The target was a MarR family winged helix-turn-helix transcriptional regulator from Actinomycetes, possibly just one domain of the protein.

Target sequence: MGKSTDGRPGVVAGLVRSAFLVNSVYAESGRVLGLTPQQGQLLCVLMGQPYGMTELGTVLGLAKSRLTGLVDRTAQRGLVRREPDPEDRRAIRVALT

Starting binder, a nanobody: QVQLVESGGGLVQAGGSLRLSCAASGIIFSSSRMAWYRQDPGKQRALVARIDHDGRIVYDDSVKGRFTISRDNAKNTVHLQMNSLKPEDTAVYYCNARDLYLAQNYWGQGTQVTVSS

Predicted structure:
């Protein structure tokens, strides 16, 4: 399912190749910066905007307990912080420092 | 390309009701946060109501009990039922979509709501 029948790269092949490249970037960042691949993914997601914890769980495919640990470890590196959601007093969001 | 098209605005007397609708195309609607914001002249847009991808709803305190946000993922629409309208609800109302994965915000053109005393 990797190529279209008309000789152009198929959408599926493009997506698989992109996923491989993204995973390679995360692995290299971890080797150079002392970060795990999941920490790299967290930072990449947060580059676009802050996210609520439930949203991060959905985007990263992580259960709440694993996400909490990931955020804690990354915050210990000084790279992210928890902050109040300005639109929802009962919620927090995670942002780059 | 993404389009958010608002409808349902207009002129109404105080105490009346309006139903705003926003039709979305070009986004993955079921994974988007949808919201209605209002803008007063010379001010920044302010949240009125938000409905997250998982169905969690947030209202500004000034509209709780009077406004109801809802979404229809099958039709790619979000609605704002505005009851017991007051003159201070007069503003341009904007539909907003925030894509969960691409971290992109999209805005409609806005619809005028005018509430006369």
């Amino acid at each position: 399912m990797g190529k279209s029948t008309d000789g152009r790269p198929g959408v599926v092949a493009g997506l698989v190749r992109s996923a491989f490249l993204v995973n390679s970037v995360y692995a290299e960042s971890g080797r150079v910066l002392g970060l795990t691949p999941q920490q790299g993914q967290l930072l990449c997601v947060l580059m676009g905007q802050p996210y609520g914890m439930t949203e991060l769980g959905t985007v990263l495919g992580l259960a709440k307990s694993r996400l909490t640990g990931l955020v804690d470890r990354t915050a210990q590196r000084g790279l992210v912080r928890r902050e109040p959601d300005p639109e929802d007093r009962r919620a927090i969001r995670v942002a780059l420092t | 390309q993404v389009q958010l098209v608002e409808s349902g605005g207009g002129l109404v007397q105080a105490g009346g009701s309006l139903r705003l609708s926003c039709a979305a195309s070009g986004i993955i609607f079921s994974s988007s946060r949808m919201a209605w914001y209002r803008q007063d002249p010379g001010k920044q847009r302010a949240l009125v109501a938000r409905i997250d991808h998982d169905g969690r709803i947030v209202y500004d305190d000034s509209v709780k009990g009077r406004f109801t946000i809802s979404r229809d993922n099958a039709k790619n629409t979000v609605h704002l039922q505005m009851n017991s309208l007051k003159p201070e609800d007069t503003a341009v109302y904007y539909c907003n979509a925030r894509d969960l994965y691409l971290a992109q915000n999209y805005w409609g053109q806005g619809t005028q709501v005018t509430v006369s005393s």

The site combined a helical surface (target Gly48, Thr54, Glu55, Thr58 and Val59) with loop residues Gln49 and Tyr51 and a charged loop bearing Asp85, Glu87, Asp88 and Arg90. Both chains are numbered sequentially, without an antibody scheme, and edits always refer to the binder. Every structure and verdict on binding here came from computation, not experiment.

## Variant 1: D54F

D54F replaced a CDR2 aspartate that rested against target Thr54. Compared with the start, the first working design, it was computed to be strongly unfavorable. No reliable pose emerged, so contacts could not explain why.

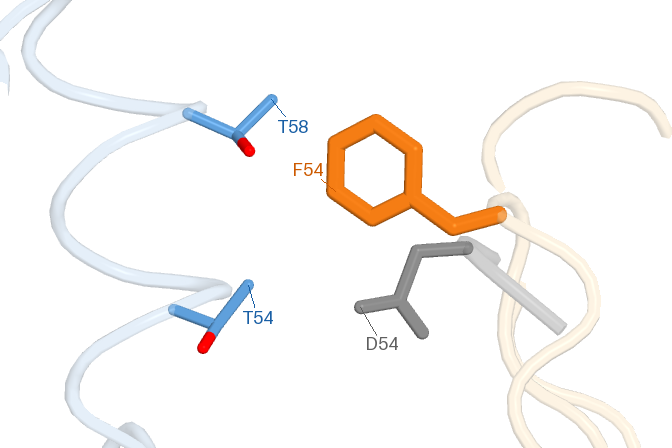
D54F near target Thr54 and Thr58, with the old side chain gray, the new one orange and target residues blue. Throughout, dashed lines are the polar contacts of just the one model drawn; the text goes by what most predictions agree on, which may be fewer bonds.

## Variant 2: I28T

I28T changed a CDR1 isoleucine with no lasting target contact. The variant performed about level with the working design in silico and was not kept. Thr28 also made no steady contact, though binder His53 stopped packing against target Thr58.

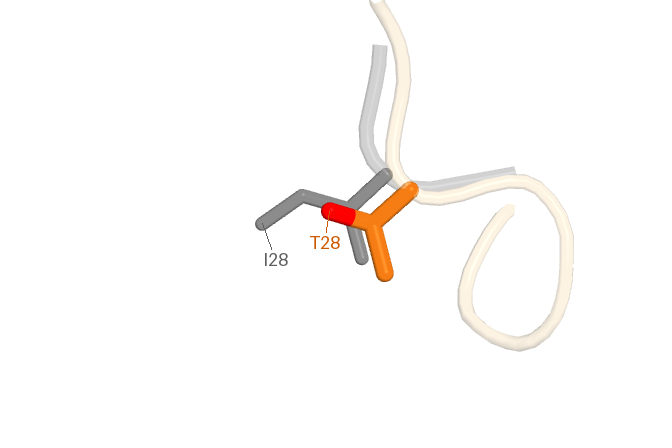
I28T, with no target residue near enough to draw.

## Variant 3: I28T+D54F+R98N

Both earlier edits were joined by one at CDR3 Arg98, which hydrogen-bonded to and packed against target Gln49 and formed a salt bridge with target Glu55. The trio outperformed the start in silico and became the working design.

Asn98 retained only the hydrogen bond, Phe54 lay against target Thr54, and binder Leu100 lost contact with target Thr58 and Val59. Since D54F alone had fared badly, its effect evidently depended on its companions. Perhaps the shorter Asn98 eased the fit, but that edit was never tested alone.

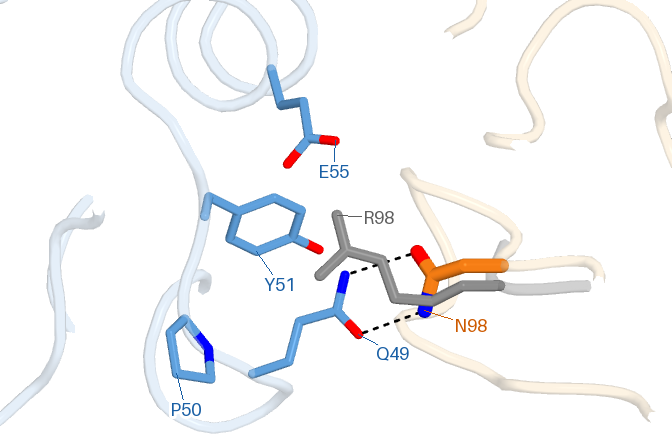
R98N amid target Gln49, Pro50, Tyr51 and Glu55.

## Variant 4: F54Y+A103L

Binder Phe54 touched target Thr54, while CDR3 Ala103 nestled against target Gly48 and Gln49. Enlarging both was computed to be unfavorable.

Tyr54 kept its contact, but Leu103 packed against target Val59 instead. Binder Tyr101 lost Val59, and binder Leu100 gained it while losing a backbone hydrogen bond to target Tyr51. Binder Arg56 also approached the like-charged target Arg90. Leucine may have been too bulky, displacing CDR3, although F54Y could have contributed.

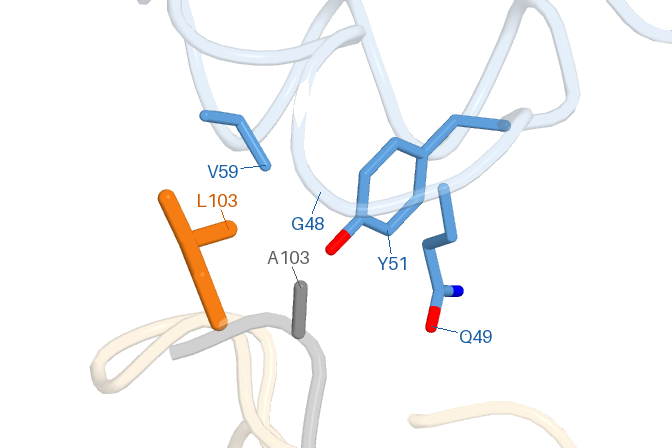
A103L beside target Gly48, Gln49, Tyr51 and Val59.

## Variant 5: N98R+A103G

This variant restored arginine in place of Asn98, the partner of target Gln49, and removed the Ala103 methyl beside target Gly48 and Gln49. It underperformed badly in silico. No pose was dependable; lost packing, a looser loop or the returning arginine could have been responsible.

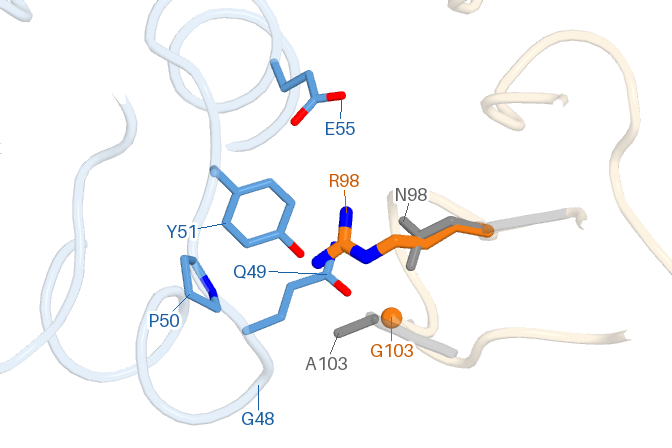
N98R+A103G, overlaid on the earlier pose, near target Gly48, Gln49, Pro50, Tyr51 and Glu55.

## Variant 6: R50Y

CDR2 Arg50 formed salt bridges with target Asp85 and Glu87. Exchanging it for tyrosine was computed to be highly unfavorable and left no credible pose. This single edit suggested that Arg50 was an anchor: its broad, positive guanidinium group can engage two carboxylates, whose charge tyrosine cannot offset.

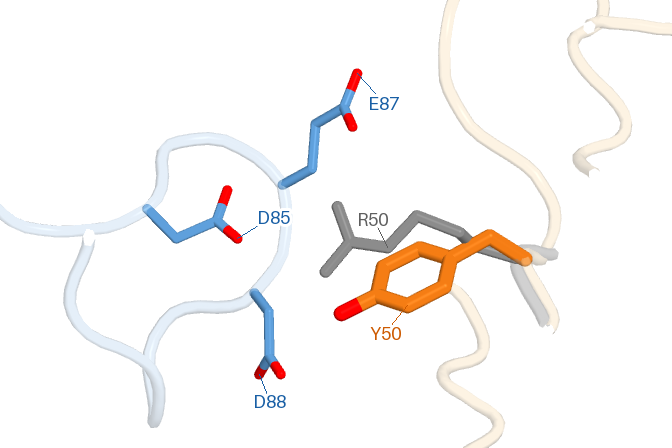
R50Y, overlaid on the earlier pose, facing target Asp85, Glu87 and Asp88.

## Variant 7: R56H+A103T

Binder Arg56 made a salt bridge with target Asp88, and Ala103 sat against target Gly48 and Gln49. Replacing both underperformed by a wide margin in silico, with placement uncertain. Histidine may have fallen short of Asp88, or branched threonine may have crowded the alanine's spot.

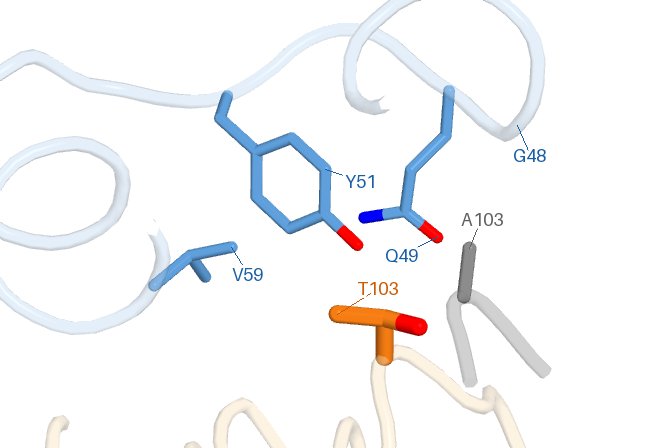
A103T near target Gly48, Gln49, Tyr51 and Val59.

## Variant 8: R50N+N98Y+Y101F

These edits altered the binder residues contacting target Asp85 and Glu87 (Arg50), Gln49 (Asn98) and Val59 (Tyr101). The set was computed to be very unfavorable and yielded no trustworthy pose. Losing Arg50 might have sufficed, so little could be learned about the other two edits.

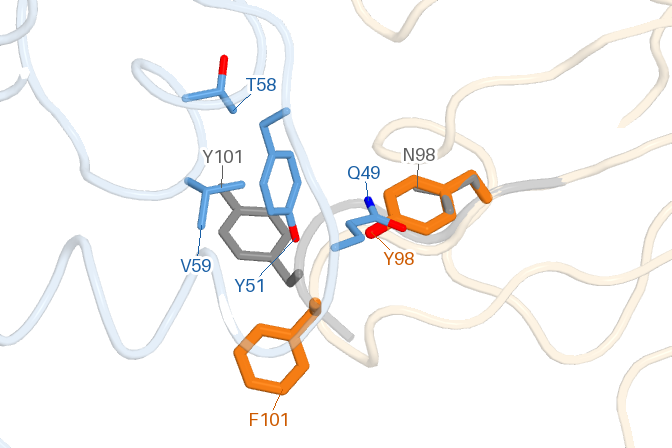
Y101F and N98Y, overlaid on the earlier pose, near target Gln49, Tyr51, Thr58 and Val59.

## Variant 9: R56Y+Q104K

Binder Arg56 paired with target Asp88, whereas CDR3 Gln104 had no persistent contact. Changing them was computed to be favorable, and this variant became the working design.

Tyr56 hydrogen-bonded to both target Asp88 and Arg90, while Lys104 only grazed target Gln49. A neutral hydroxyl can donate and accept hydrogen bonds, plausibly suiting this mixed-charge patch better than arginine did. The edits were not separated, however.

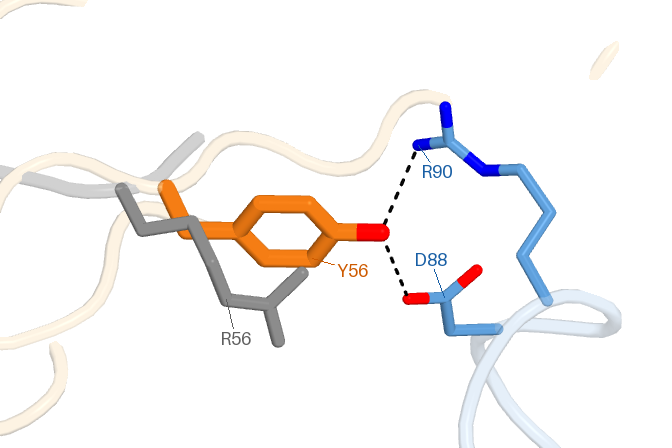
R56Y beside target Asp88 and Arg90.

## Variant 10: R50H+Y56V+I57T

Within CDR2, Arg50 bridged target Asp85 and Glu87, Tyr56 bonded to target Asp88 and Arg90, and Ile57 brushed Arg90. Substituting all three underperformed severely in silico, and no convincing pose remained. Mostly neutral histidine and nonpolar valine probably left the charged loop short of partners.

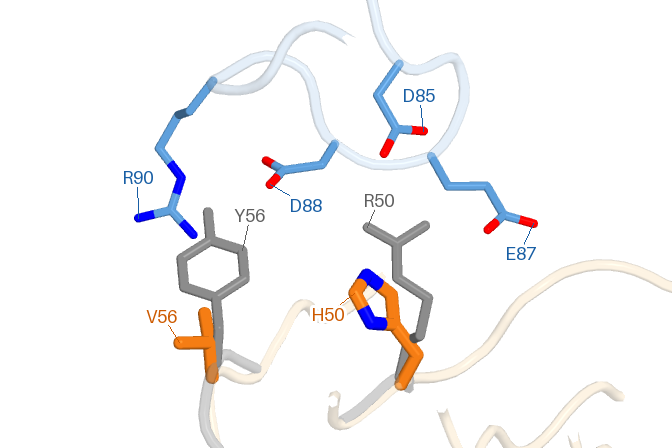
R50H and Y56V, overlaid on the earlier pose, near target Asp85, Glu87, Asp88 and Arg90.

## Variant 11: D52S

CDR2 Asp52 had begun close to the like-charged target Glu55, though it now made no steady contact. Serine here outperformed the working design in silico and was carried forward.

Ser52 made no steady contact either, so direct interactions did not explain the gain. Removing a negative charge near an acidic surface may have reduced repulsion, which acts beyond touching distance.

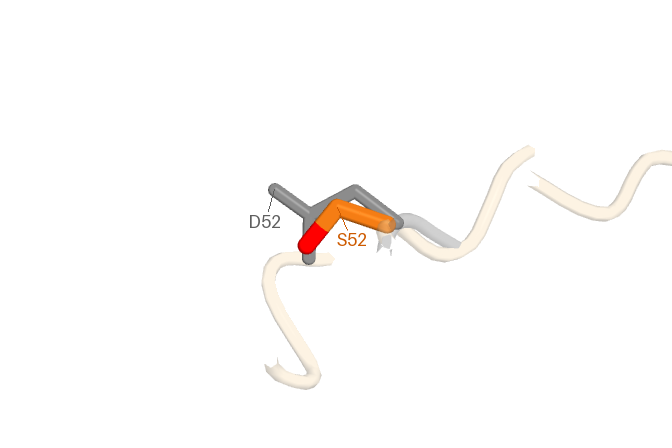
D52S, with no target residue within drawing range.

## Variant 12: R50K+F54W+K104V

Binder Arg50 engaged target Asp85 and Glu87, Phe54 met target Thr54, and Lys104 skimmed target Gln49. Editing the three together was computed to be strongly unfavorable.

Yet Lys50 preserved both salt bridges. Trp54 spread across target Thr54 and Glu55, binder His53 lost its packing against Glu55, and Val104 had no stable contact. Tryptophan may have crowded His53, or lysine may have matched the acids less well than arginine. Retaining salt bridges did not guarantee a good result.

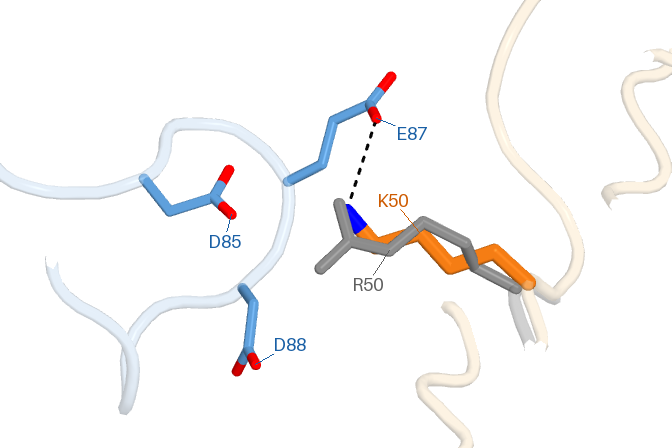
R50K facing target Asp85, Glu87 and Asp88.

## Variant 13: Y56W+N98D+Y101P

Binder Tyr56 bonded to target Asp88 and Arg90, Asn98 to target Gln49, and Tyr101 leaned on target Val59. Their replacements underperformed heavily in silico, without a well-defined pose. Possible causes included the missing Tyr56 hydroxyl, new negative charge near target Glu55, and proline constraining CDR3.

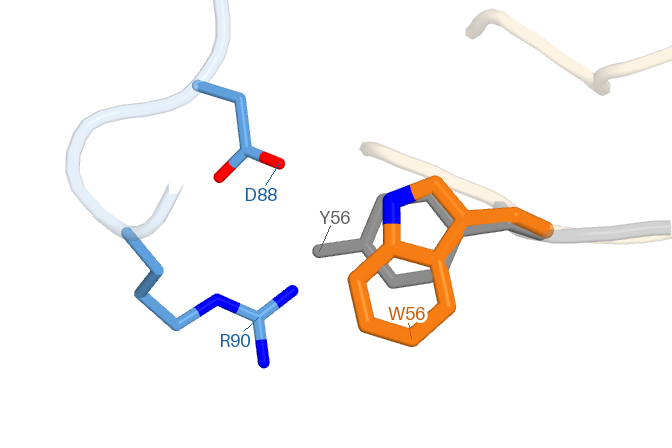
Y56W, overlaid on the earlier pose, near target Asp88 and Arg90.

## Variant 14: N98T+N105Y

Both binder asparagines met target Gln49, Asn98 through a hydrogen bond and Asn105 only marginally. The paired edits were computed to be very unfavorable, and the pose was unresolved. Threonine may have missed the hydrogen bond, or tyrosine may not have fitted nearby.

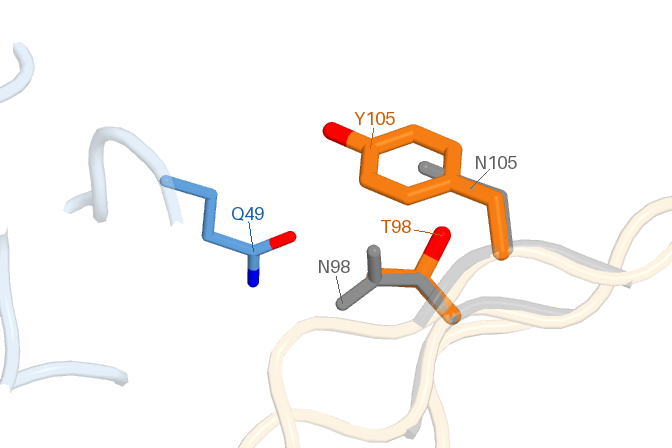
N105Y and N98T, overlaid on the earlier pose, around target Gln49.

## Variant 15: Y56R+N98Y

This variant exchanged Tyr56, partner to target Asp88 and Arg90, and Asn98, partner to target Gln49. In silico it underperformed greatly, with no reliable placement. Arg56 had been tolerated in earlier working designs, casting more suspicion on the bulky Tyr98.

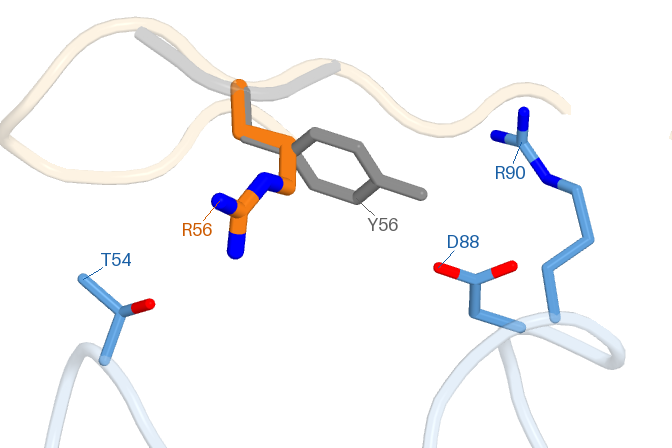
Y56R, overlaid on the earlier pose, near target Thr54, Asp88 and Arg90.

## Variant 16: R33N+R50E+F54L

CDR1 Arg33 formed a salt bridge with target Glu55, Arg50 did so with target Asp85 and Glu87, and Phe54 touched target Thr54. The combination was computed to be highly unfavorable, leaving no credible pose. Removing two positive charges and aiming glutamate at the acidic loop likely spoiled the charge match.

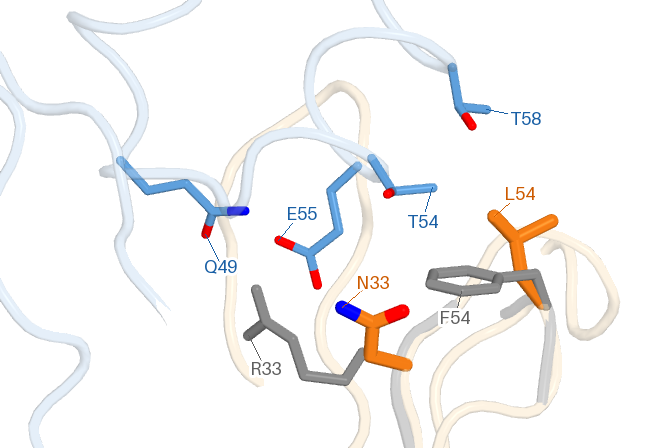
F54L and R33N, overlaid on the earlier pose, near target Gln49, Thr54, Glu55 and Thr58.

## Variant 17: N98Y+Y101T

Binder Asn98 hydrogen-bonded to target Gln49, and Tyr101 lay against target Val59. Changing both underperformed sharply in silico, with no dependable pose. Every variant containing Tyr98 had fared badly, consistent with crowding, though shrinking Tyr101 could also have cost packing.

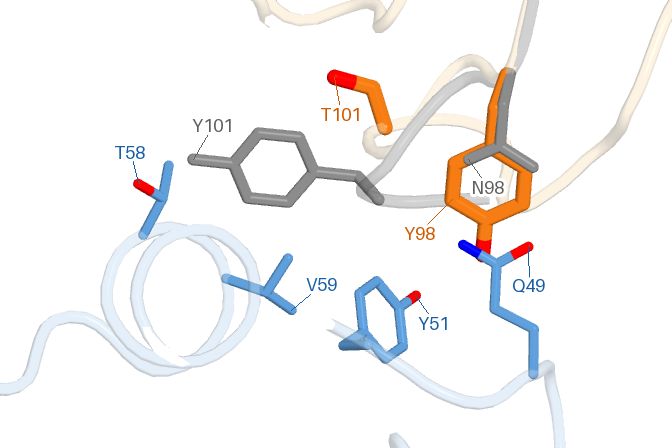
N98Y+Y101T, overlaid on the earlier pose, near target Gln49, Tyr51, Thr58 and Val59.

## What the predictions favored

The best design was variant 11, carrying I28T+D52S+D54F+R56Y+R98N+Q104K. It far outperformed the start in silico, with a confidently predicted interface.

Final sequence: QVQLVESGGGLVQAGGSLRLSCAASGITFSSSRMAWYRQDPGKQRALVARISHFGYIVYDDSVKGRFTISRDNAKNTVHLQMNSLKPEDTAVYYCNANDLYLAKNYWGQGTQVTVSS

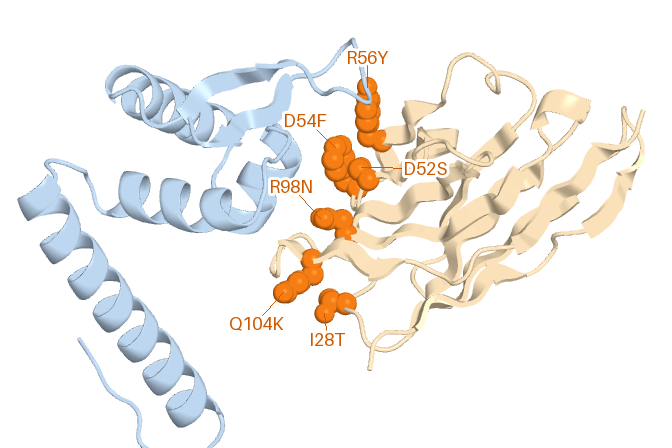
The final complex, with the target pale blue, the binder pale orange and side chains changed from the start as orange spheres.

At the target's charged loop, the predictions favored binder Arg50 against Asp85 and Glu87, and a neutral hydrogen-bonding Tyr56 between Asp88 and Arg90. Binder Tyr37 and Leu47 supported target Glu87, and binder Val58 packed against Asp88.

On the helical surface, the favored design paired positive Arg33 with target Glu55 and kept binder position 52 uncharged. Binder His53 packed against target Glu55 and Thr58, hydrogen-bonding to the latter, while Phe54 covered target Thr54, a choice favored only alongside other edits.

In CDR3, the predictions favored a compact amide at 98 for target Gln49 and a small alanine at 103 beside target Gly48. Binder Leu100 supplied packing and a backbone hydrogen bond to target Tyr51, and Tyr101 covered target Val59.

The predictions argued against replacing Arg50, placing acidic residues near the target's acids, adding bulk at 98 or moving away from alanine at 103. Only the Arg50 and Asp52 lessons had support from single edits; the others rested on combinations or on contacts in the modelled complex.